The target is an anti-sigma F factor antagonist from a Thermoanaerobacterales bacterium; the sequence shown may be one domain of it. The binder is a nanobody, numbered sequentially from the first residue of its chain.

Target sequence: MDVVIIKLDHDMIKVNLKGEIDHHASLILREEIDNYIEKHRVKKILFNFKDVSFMDSSGVGMIIGRYKKLQNVGGKIGVVNLAPKIERIFQMSGLFSLISNFNDEKEAIDKL

Starting nanobody: QVQLVESGGGLVQPGGSLRLSCAASGFSIRKHTMSWVRQAPGEGFEWVSSISPDGGIYDGDSAKGRFTTSRDDAKNTLYLQMSNLQPEDTGVYYCATLGANKKDGPKSSWGQGTQVTVSS

The predicted pose of the binder on its target:
């Protein structure tokens, strides 16, 4: 599991995810993203799922946790590039009621 | 006022069973995806299960084969029947409306949680 965090705006980041989001990956993602949020006062996160092949219930929890953390500062979360299998997990878990699914990064930057 | 109140947690031995309840008020649970989410001490959240408005039940990895989610629309109450509990199931269990982007409910809400402790 690889993660690359890119600053898109003064309070917005893109989190490029690669690989499988399991329990171990979710712990790493929580630590790295939370540190970045706190250091850079992040309010908006765009998760890029282009290279994500698998996500389990811990991955769903990781996204929920970031949503709760950002809710305290009125922040927002969006996603792009969900494979159909991963999109179905978002639907089944109810995540789309918390976060927005965008067609591409440009739309996400405009609307998030 | 939208409110979700979890109950039914407690201390149980490994292999035991518990039934959690989530009483909802201020909205109709039958119109929203309702979810159980848990958090172990010092850990992140883990999705446990969800039930959709049409009655579809979706289980997270830890719930498969051991936990059963249901709801009683007349009582506006969500349930989680847990069996064969293990120490790894210890944590606070939250009832949440994670699918509430519909016009009739809150966009996001969850309760204070109920503690489940499985000790050997």
């Amino acid at each position: 599991m690889d993660v690359v965090i890119i600053k898109l705006d003064h309070d917005m980041i893109k989190v490029n995810l690669k690989g499988e989001i399991d329990h171990h990956a979710s712990l790493i993602l929580r630590e790295e993203i939370d540190n970045y949020i706190e250091k850079h006062r992040v309010k908006k996160i765009l998760f890029n799922f282009k290279d994500v092949s698998f996500m389990d219930s811990s991955g769903v929890g990781m996204i929920i946790g970031r949503y709760k953390k950002l809710q305290n500062v009125g922040g927002k979360i969006g996603v792009v590039n969900l494979a159909p299998k991963i999109e179905r997990i978002f639907q089944m878990s109810g995540l789309f009621s918390l976060i927005s699914n965008f067609n591409d990064e440009k739309e996400a930057i405009d609307k998030l | 006022q939208v409110q979700l109140v979890e109950s039914g947690g407690g201390l149980v031995q490994p292999g035991g069973s518990l039934r959690l309840s989530c009483a909802a008020s201020g909205f109709s649970i039958r119109k929203h995806t309702m979810s159980w989410v848990r958090q172990a001490p010092g850990e992140g959240f883990e999705w446990v299960s969800s039930i959709s408005p049409d009655g579809g039940i979706y289980d997270g990895d830890s719930a498969k084969g051991r936990f059963t989610t249901s709801r009683d629309d007349a009582k506006n109450t969500l349930y989680l029947q847990m069996s064969n509990l293990q120490p790894e199931d210890t944590g606070v269990y939250y009832c949440a409306t994670l699918g509430a982007n519909k016009k009739d409910g809150p966009k996001s809400s969850w309760g204070q949680g109920t503690q489940v402790t499985v000790s050997s």

Every structure here is a computed model, and whether a mutation helps or hurts binding is likewise a computer prediction that no experiment has checked.

## Mutant 1: L98->E with G99->Q

Problem: Both mutations fall in CDR3. In the starting nanobody, L98 packs against the target's G94 and L98, while G99 only grazes the target's S97. Would the L98->E, G99->Q variant outcompete the starting design for the target?

Solution: No, plausibly it would lose, and by a wide margin. The starting design remains the running best. The model finds no reliable placement for this mutant, so there are no new contacts to read. A likely factor is the negative charge of E98, a poor match for the nonpolar side chain of the target's L98.

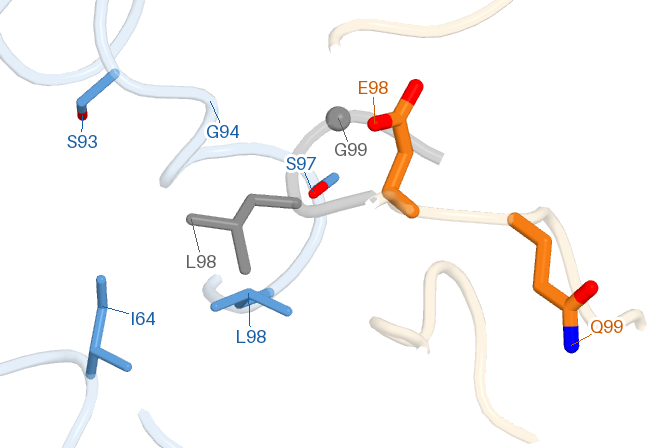
Binder mutations L98->E and G99->Q near the target's I64, S93, G94, S97 and L98, with the old side chains in gray, the new ones in orange and the target's residues in blue. Dashes in these pictures mark polar contacts in a single prediction; the text goes by what most predictions agree on, which may be fewer bonds.

## Mutant 2: Y58->T with L98->H

Problem: Y58, in CDR2, packs on the target's M92. L98, in CDR3, again starts out against the target's G94 and L98. True or false: Y58->T plus L98->H strengthens binding to the target?

Solution: False; binding is predicted to get much weaker, and the running best is unchanged. Again the model offers no dependable pose. T58 is smaller than tyrosine and has no aromatic ring to lay on M92, which may contribute, but the two mutations can't be separated.

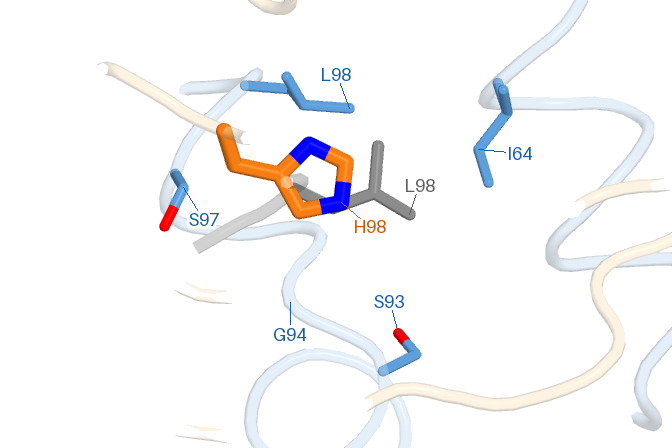
Binder mutation L98->H beside the target's I64, S93, G94, S97 and L98.

## Mutant 3: T33->D, Y58->R and K107->I

Problem: T33, in CDR1, packs on the target's G94. Y58 covers the target's M92 from CDR2, and K107, in CDR3, makes only slight contact with the target's S97 and L98. Where does the triple mutant land relative to the running best?

Solution: Below it, according to the prediction, so the running best stays. No trustworthy pose emerges. One plausible cause is R58, which swaps an aromatic ring for a charged chain next to the nonpolar M92, though any of the three mutations could be at fault.

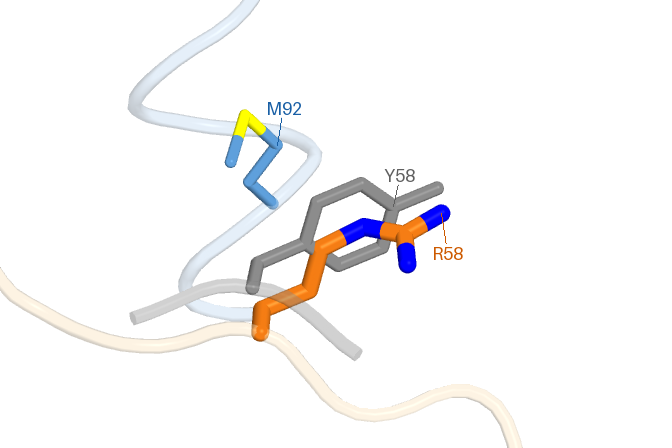
Binder mutation Y58->R facing the target's M92.

## Mutant 4: T33->D, S50->T and L98->A

Problem: T33 and L98 both pack on the target's G94, and L98 also meets the target's L98. S50, in CDR2, packs on the target's S93 and hydrogen-bonds to its backbone. Is this triple mutant a weaker or stronger partner for the target?

Solution: Weaker, it appears from the model, and it is not carried forward. D33 gains a hydrogen bond to the target's S97, and T50 keeps both of serine's contacts. A98 touches the target's S97 and L98 but no longer G94. Elsewhere, S35 loses its bond to the backbone of S93, and D61 loses one to S57. The smaller alanine probably covers less nonpolar surface.

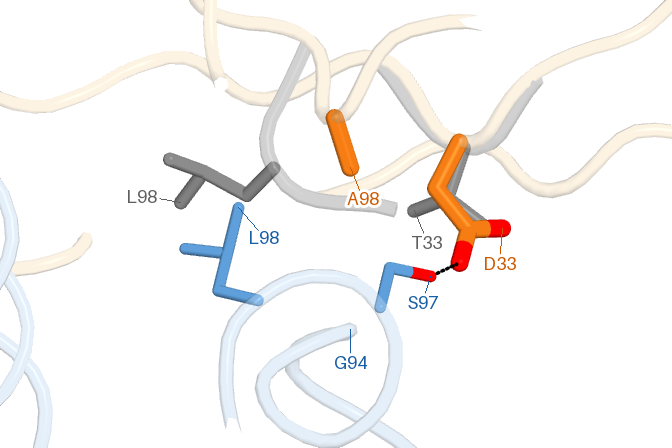
Binder mutations L98->A and T33->D around the target's G94, S97 and L98.

## Mutant 5: S50->Q, G99->N and A100->Y

Problem: S50 holds the backbone of the target's S93 from CDR2. G99 and A100, neighbors in CDR3, each just brush the target's S97. Would this triple mutant outcompete the running best for the target?

Solution: No, plausibly it would lose, so the running best holds its place. The model can't place the mutant with confidence. Q50 is much longer than serine and may crowd a spot where a small side chain sits, but the mutations at 99 and 100 also add bulk.

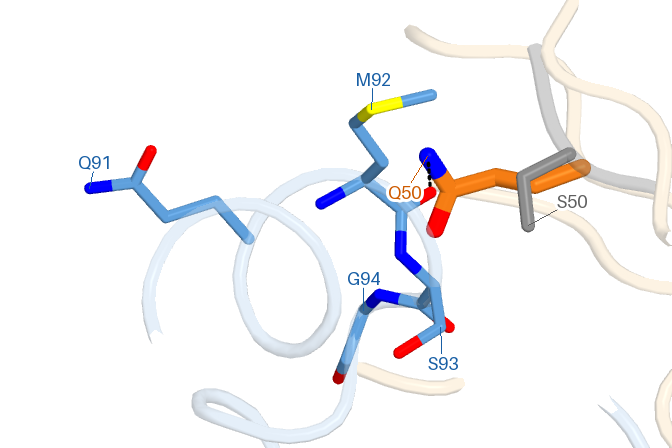
Binder mutation S50->Q near the target's Q91, M92, S93 and G94.

## Mutant 6: Y58->H, G99->H and N101->Q

Problem: Y58 packs on the target's M92, G99 skims the target's S97, and N101, in CDR3, has no steady contact with the target. True or false: this triple mutant strengthens binding?

Solution: False; predicted binding is essentially unchanged, and the running best is kept. H58 still packs on M92, H99 lightly meets the target's S97 and L98, and Q101 stays free of the target. D61 loses its hydrogen bond to the target's S57. Histidine is also aromatic, which may be why it can stand in for tyrosine at 58.

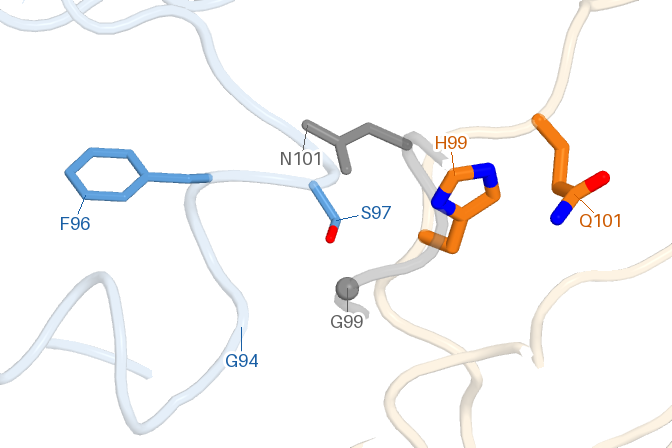
Binder mutations G99->H and N101->Q by the target's G94, F96 and S97.

## Mutant 7: L98->I with N101->H

Problem: L98 packs on the target's G94 and L98 from CDR3, while N101 makes no steady contact. Where does the L98->I, N101->H variant land relative to the running best?

Solution: On par, by prediction, so the running best is not replaced. I98 still packs on the target's L98 but gives up G94, and H101 makes no steady contact. Isoleucine is as nonpolar as leucine and about the same size, which likely explains the small effect.

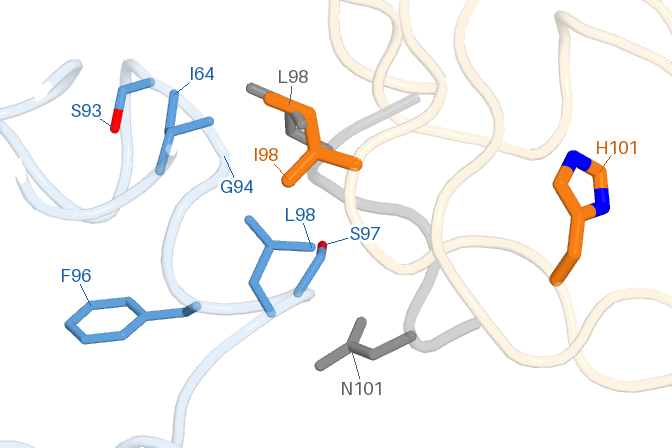
Binder mutations L98->I and N101->H near the target's I64, S93, G94, F96, S97 and L98.

## Mutant 8: S50->H, Y58->F and G99->E

Problem: S50 packs on the target's S93 and hydrogen-bonds to its backbone, Y58 packs on M92, and G99 grazes S97. Is this triple mutant a weaker or stronger partner for the target?

Solution: Weaker, it appears from the prediction, and the running best stays. H50 still packs on S93 but loses the hydrogen bond, F58 stays on M92, and E99 lightly touches the target's S97 and L98. E43 gains a hydrogen bond to the target's H23, while S35 loses its own to the backbone of S93. The lost bond at 50 is a reasonable suspect.

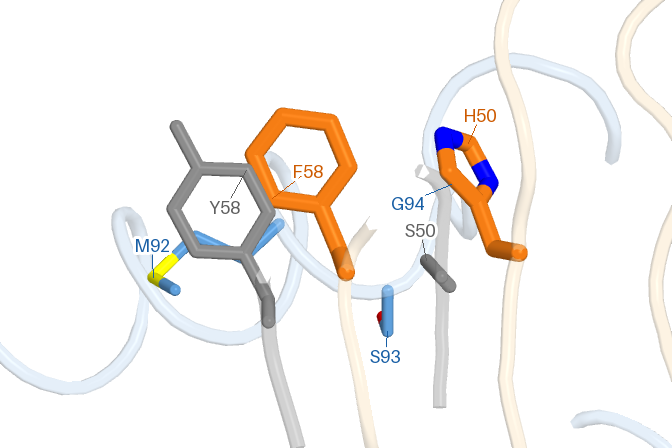
Binder mutations S50->H and Y58->F opposite the target's M92, S93 and G94.

## Mutant 9: S50->G with Y58->F

Problem: Both mutations sit in or beside the CDR2 contact, where S50 bonds to the backbone of the target's S93 and Y58 packs on M92. Would the S50->G, Y58->F variant outcompete the running best?

Solution: No, plausibly it would lose badly, so nothing is carried forward. No reliable pose is available. Glycine has no side chain with which to make serine's hydrogen bond, and that may matter here, though F58 changed too.

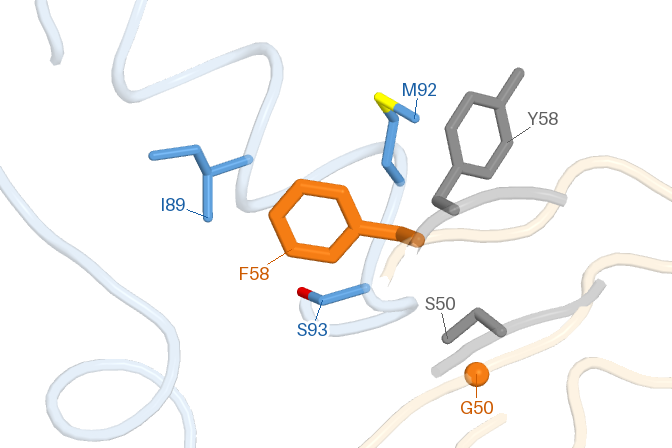
Binder mutations Y58->F and S50->G near the target's I89, M92 and S93.

## Mutant 10: S50->L with L98->V

Problem: S50 is the CDR2 residue bonded to the backbone of the target's S93. L98 packs on the target's G94 and L98 from CDR3. True or false: S50->L plus L98->V strengthens binding?

Solution: False; binding is predicted to become far weaker, and the running best remains. The model gives no confident placement. L50 is nonpolar and can't replace serine's hydrogen bond, a likely cost, but V98 may share the blame.

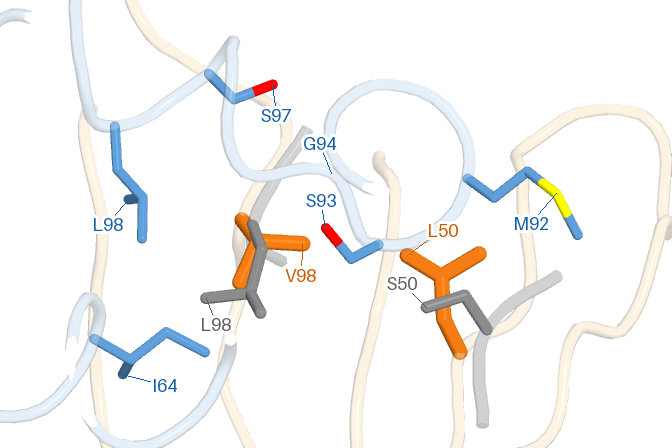
Binder mutations L98->V and S50->L around the target's I64, M92, S93, G94, S97 and L98.

## Mutant 11: S52->H with L98->F

Problem: S52, in CDR2, has no steady contact with the target. L98 packs on the target's G94 and L98. Where does the S52->H, L98->F variant land relative to the running best?

Solution: Far above it, by prediction, and it becomes the running best. H52 hydrogen-bonds to the backbone of the target's M92. F98 keeps G94 and L98 and adds I64. E43 gains a bond to the target's H23, while S35 loses its bond to the backbone of S93. The larger, aromatic F98 probably covers more nonpolar surface, but H52's share of the gain is unknown.

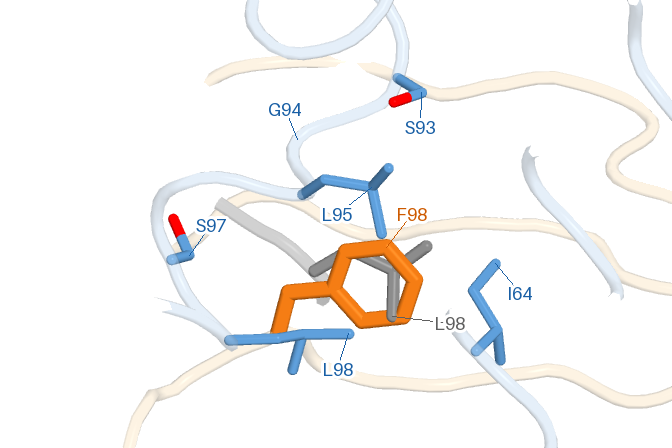
Binder mutation L98->F among the target's I64, S93, G94, L95, S97 and L98.

## Mutant 12: S50->M with S108->Y

Problem: S50 still bonds to the backbone of the target's S93. S108, late in CDR3, makes a hydrogen bond to the target's Q71 through its own backbone. Is the S50->M, S108->Y variant a weaker or stronger partner?

Solution: Much weaker, it appears from the model, so the running best stays. No dependable pose results. M50, like other nonpolar residues, can't supply serine's hydrogen bond, which may be part of the problem; Y108's effect can't be told apart.

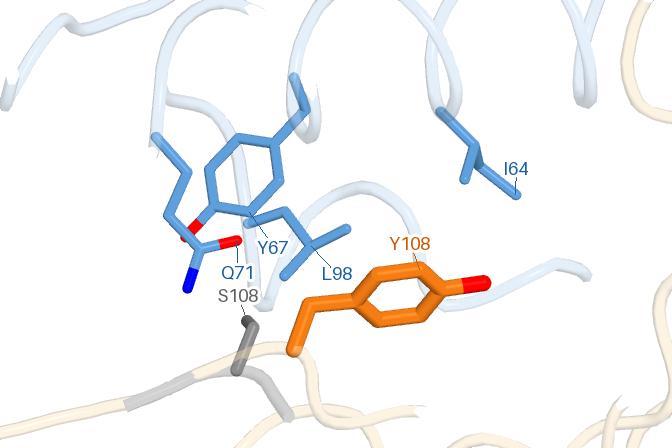
Binder mutation S108->Y near the target's I64, Y67, Q71 and L98.

## Mutant 13: H52->Y with A100->N

Problem: H52 hydrogen-bonds to the backbone of the target's M92 from CDR2. A100, in CDR3, has no steady contact. Would the H52->Y, A100->N variant outcompete the running best?

Solution: No, plausibly it would lose, and the running best is kept. Y52 bonds to the backbone of the target's Q91 instead of M92, and N100 just reaches S97. One bond replaces another, so the contacts don't clearly explain the loss.

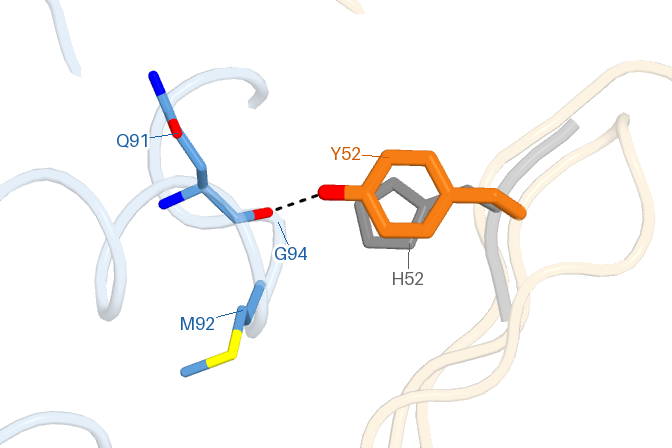
Binder mutation H52->Y by the target's Q91, M92 and G94.

## Mutant 14: P106->L with S108->P

Problem: Both residues are in CDR3. P106 has no steady contact with the target, and S108 bonds to Q71 through its backbone. True or false: P106->L plus S108->P strengthens binding?

Solution: True, binding is predicted to improve, and this variant becomes the running best. P108 packs on the target's Y67 and L98, while L106 still makes no steady contact. Proline's nonpolar side chain suits those neighbors better than serine's, a likely reason, although L106 might help indirectly.

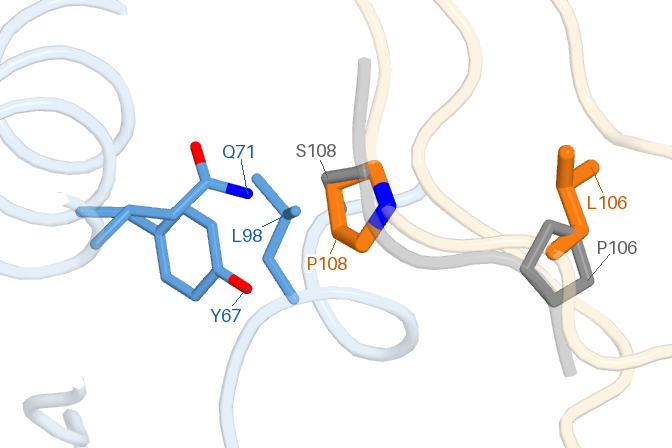
Binder mutations S108->P and P106->L near the target's Y67, Q71 and L98.

## Mutant 15: S50->L, H52->N and Y58->F

Problem: All three residues serve the CDR2 side of the interface. S50 bonds to the backbone of the target's S93, H52 to that of M92, and Y58 packs on M92. Where does this triple mutant land relative to the running best?

Solution: Far below it, by prediction, so the running best stands. L50 still packs on S93 but without the hydrogen bond, N52 makes no steady contact, and F58 stays on M92. E43 now packs on the target's L27, while F98 loses G94. The two missing hydrogen bonds offer a likely explanation.

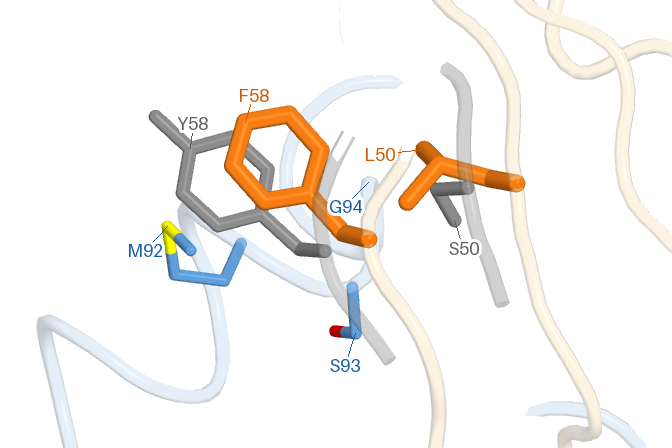
Binder mutations S50->L and Y58->F facing the target's M92, S93 and G94.

## Mutant 16: Y58->T with G99->M

Problem: Y58 packs on the target's M92, and G99 lightly touches S97 from CDR3. Is the Y58->T, G99->M variant a weaker or stronger partner for the target?

Solution: Much weaker, it appears from the prediction, and it is dropped. The model has no reliable pose for it. As before, threonine brings no aromatic ring to M92, a plausible cost, while M99 puts a long side chain where there was none.

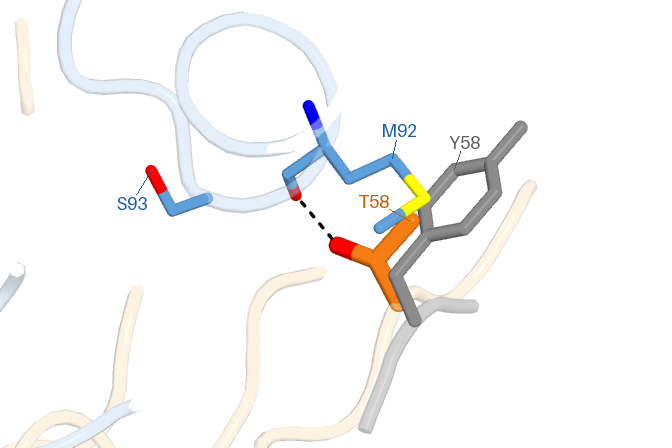
Binder mutation Y58->T beside the target's M92 and S93.

## Mutant 17: S35->Y, S50->R and Y58->H

Problem: S35, in CDR1, now only grazes the target's S93. S50 bonds to that residue's backbone, and Y58 packs on M92. Would this triple mutant outcompete the running best?

Solution: No, plausibly it would lose heavily, so the running best is unchanged. No confident placement is found. Y35 and R50 are both far larger than the serines they replace, and crowding near S93 is a reasonable guess.

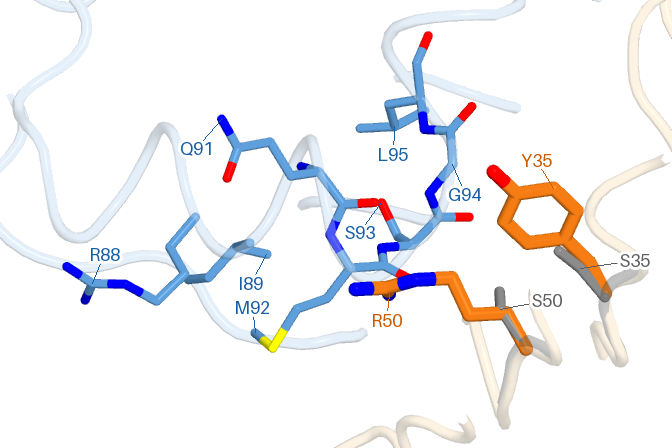
Binder mutations S50->R and S35->Y near the target's R88, I89, Q91, M92, S93, G94 and L95.

## Mutant 18: F98->S with A100->S

Problem: F98 packs on the target's I64, G94 and L98, and A100 grazes S97. Both are in CDR3. True or false: F98->S plus A100->S strengthens binding?

Solution: False; binding is predicted to get weaker, and the running best stays. S98 only brushes the target's G94, S97 and L98, and S100 has no steady contact. H52 gains packing on M92, evidently without making up the difference. A small polar serine likely can't cover the nonpolar patch that phenylalanine fills.

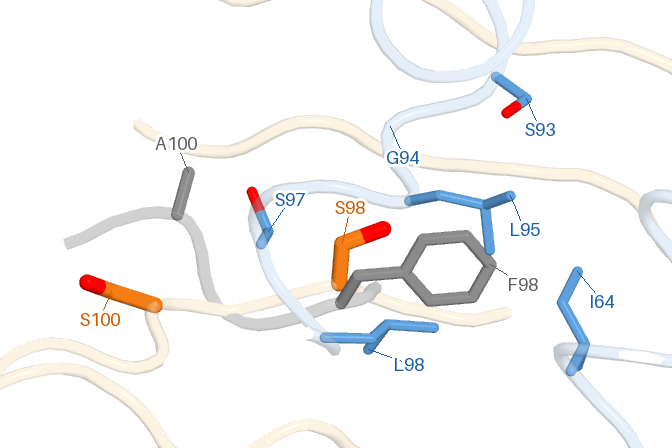
Binder mutations F98->S and A100->S among the target's I64, S93, G94, L95, S97 and L98.

## Mutant 19: I29->V, S35->V and N101->S

Problem: I29, in CDR1, and N101, in CDR3, have no steady contact with the target, while S35 barely meets S93. Where does this triple mutant land relative to the running best?

Solution: Above it, by prediction, and it becomes the running best. V29 and S101 still make no steady contact, and V35 grazes S93 just as serine did. The contacts don't explain the gain, and no single mutation can be credited.

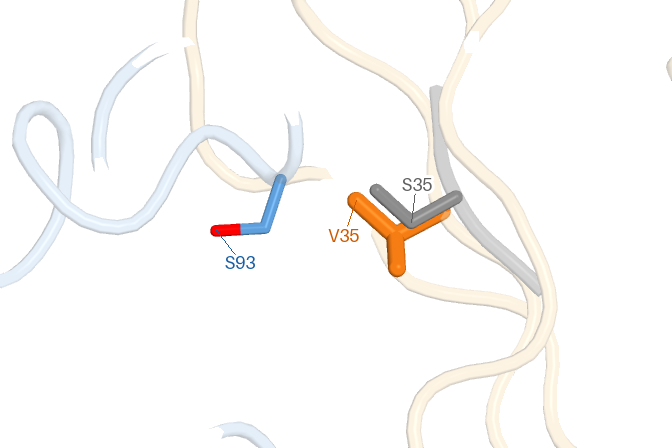
Binder mutation S35->V next to the target's S93.

## What this target wants from a binder

That last variant is the overall best, predicted to be far better than the starting nanobody.

Final nanobody: QVQLVESGGGLVQPGGSLRLSCAASGFSVRKHTMVWVRQAPGEGFEWVSSIHPDGGIYDGDSAKGRFTTSRDDAKNTLYLQMSNLQPEDTGVYYCATFGASKKDGLKPSWGQGTQVTVSS

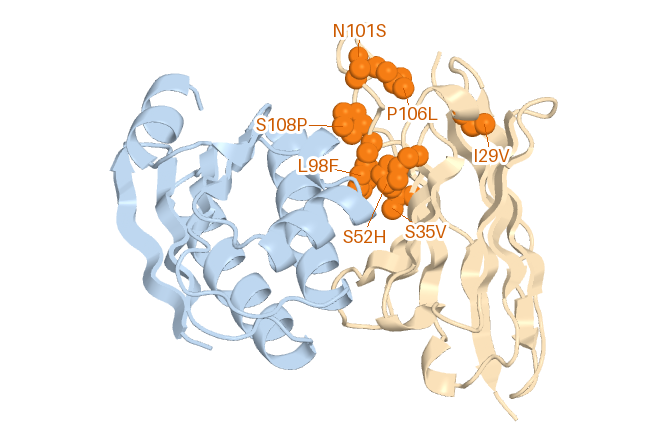
The whole final complex, with the target in pale blue, the binder in pale orange and the side chains that differ from the start as orange spheres.

The predictions favor a large nonpolar side chain at binder position 98, facing the target's I64, G94 and L98. Phenylalanine appears in the biggest gain, isoleucine roughly matches leucine, and the variants with alanine, serine, histidine or glutamate there all lose.

Position 50 is best left as serine, small and able to hydrogen-bond to the backbone of S93. Every variant that changes it loses, though always alongside other mutations, and threonine keeps the same contacts. At 58, an aromatic ring suits M92: tyrosine works and histidine can be tolerated, while threonine and arginine appear only in losing variants. Phenylalanine keeps the contact but was never tried without a change at 50.

Histidine at 52, bonded to the backbone of M92, and proline at 108, packed on Y67 and L98, both arrived in winning pairs, so their separate worth is unproven. Bulk or charge at 99 has brought no gain.

The framework also carries much of the modelled interface. F45 and W110 supply nonpolar packing around I64 and K68, W47 packs on S57, V60, M92 and S93, and E46 and D61 hydrogen-bond to S57. None of these was varied, so keeping them is a cautious reading of the contacts, not a tested lesson. D61 also sits near the target's D56, a like charge, so adding more negative charge there looks unwise.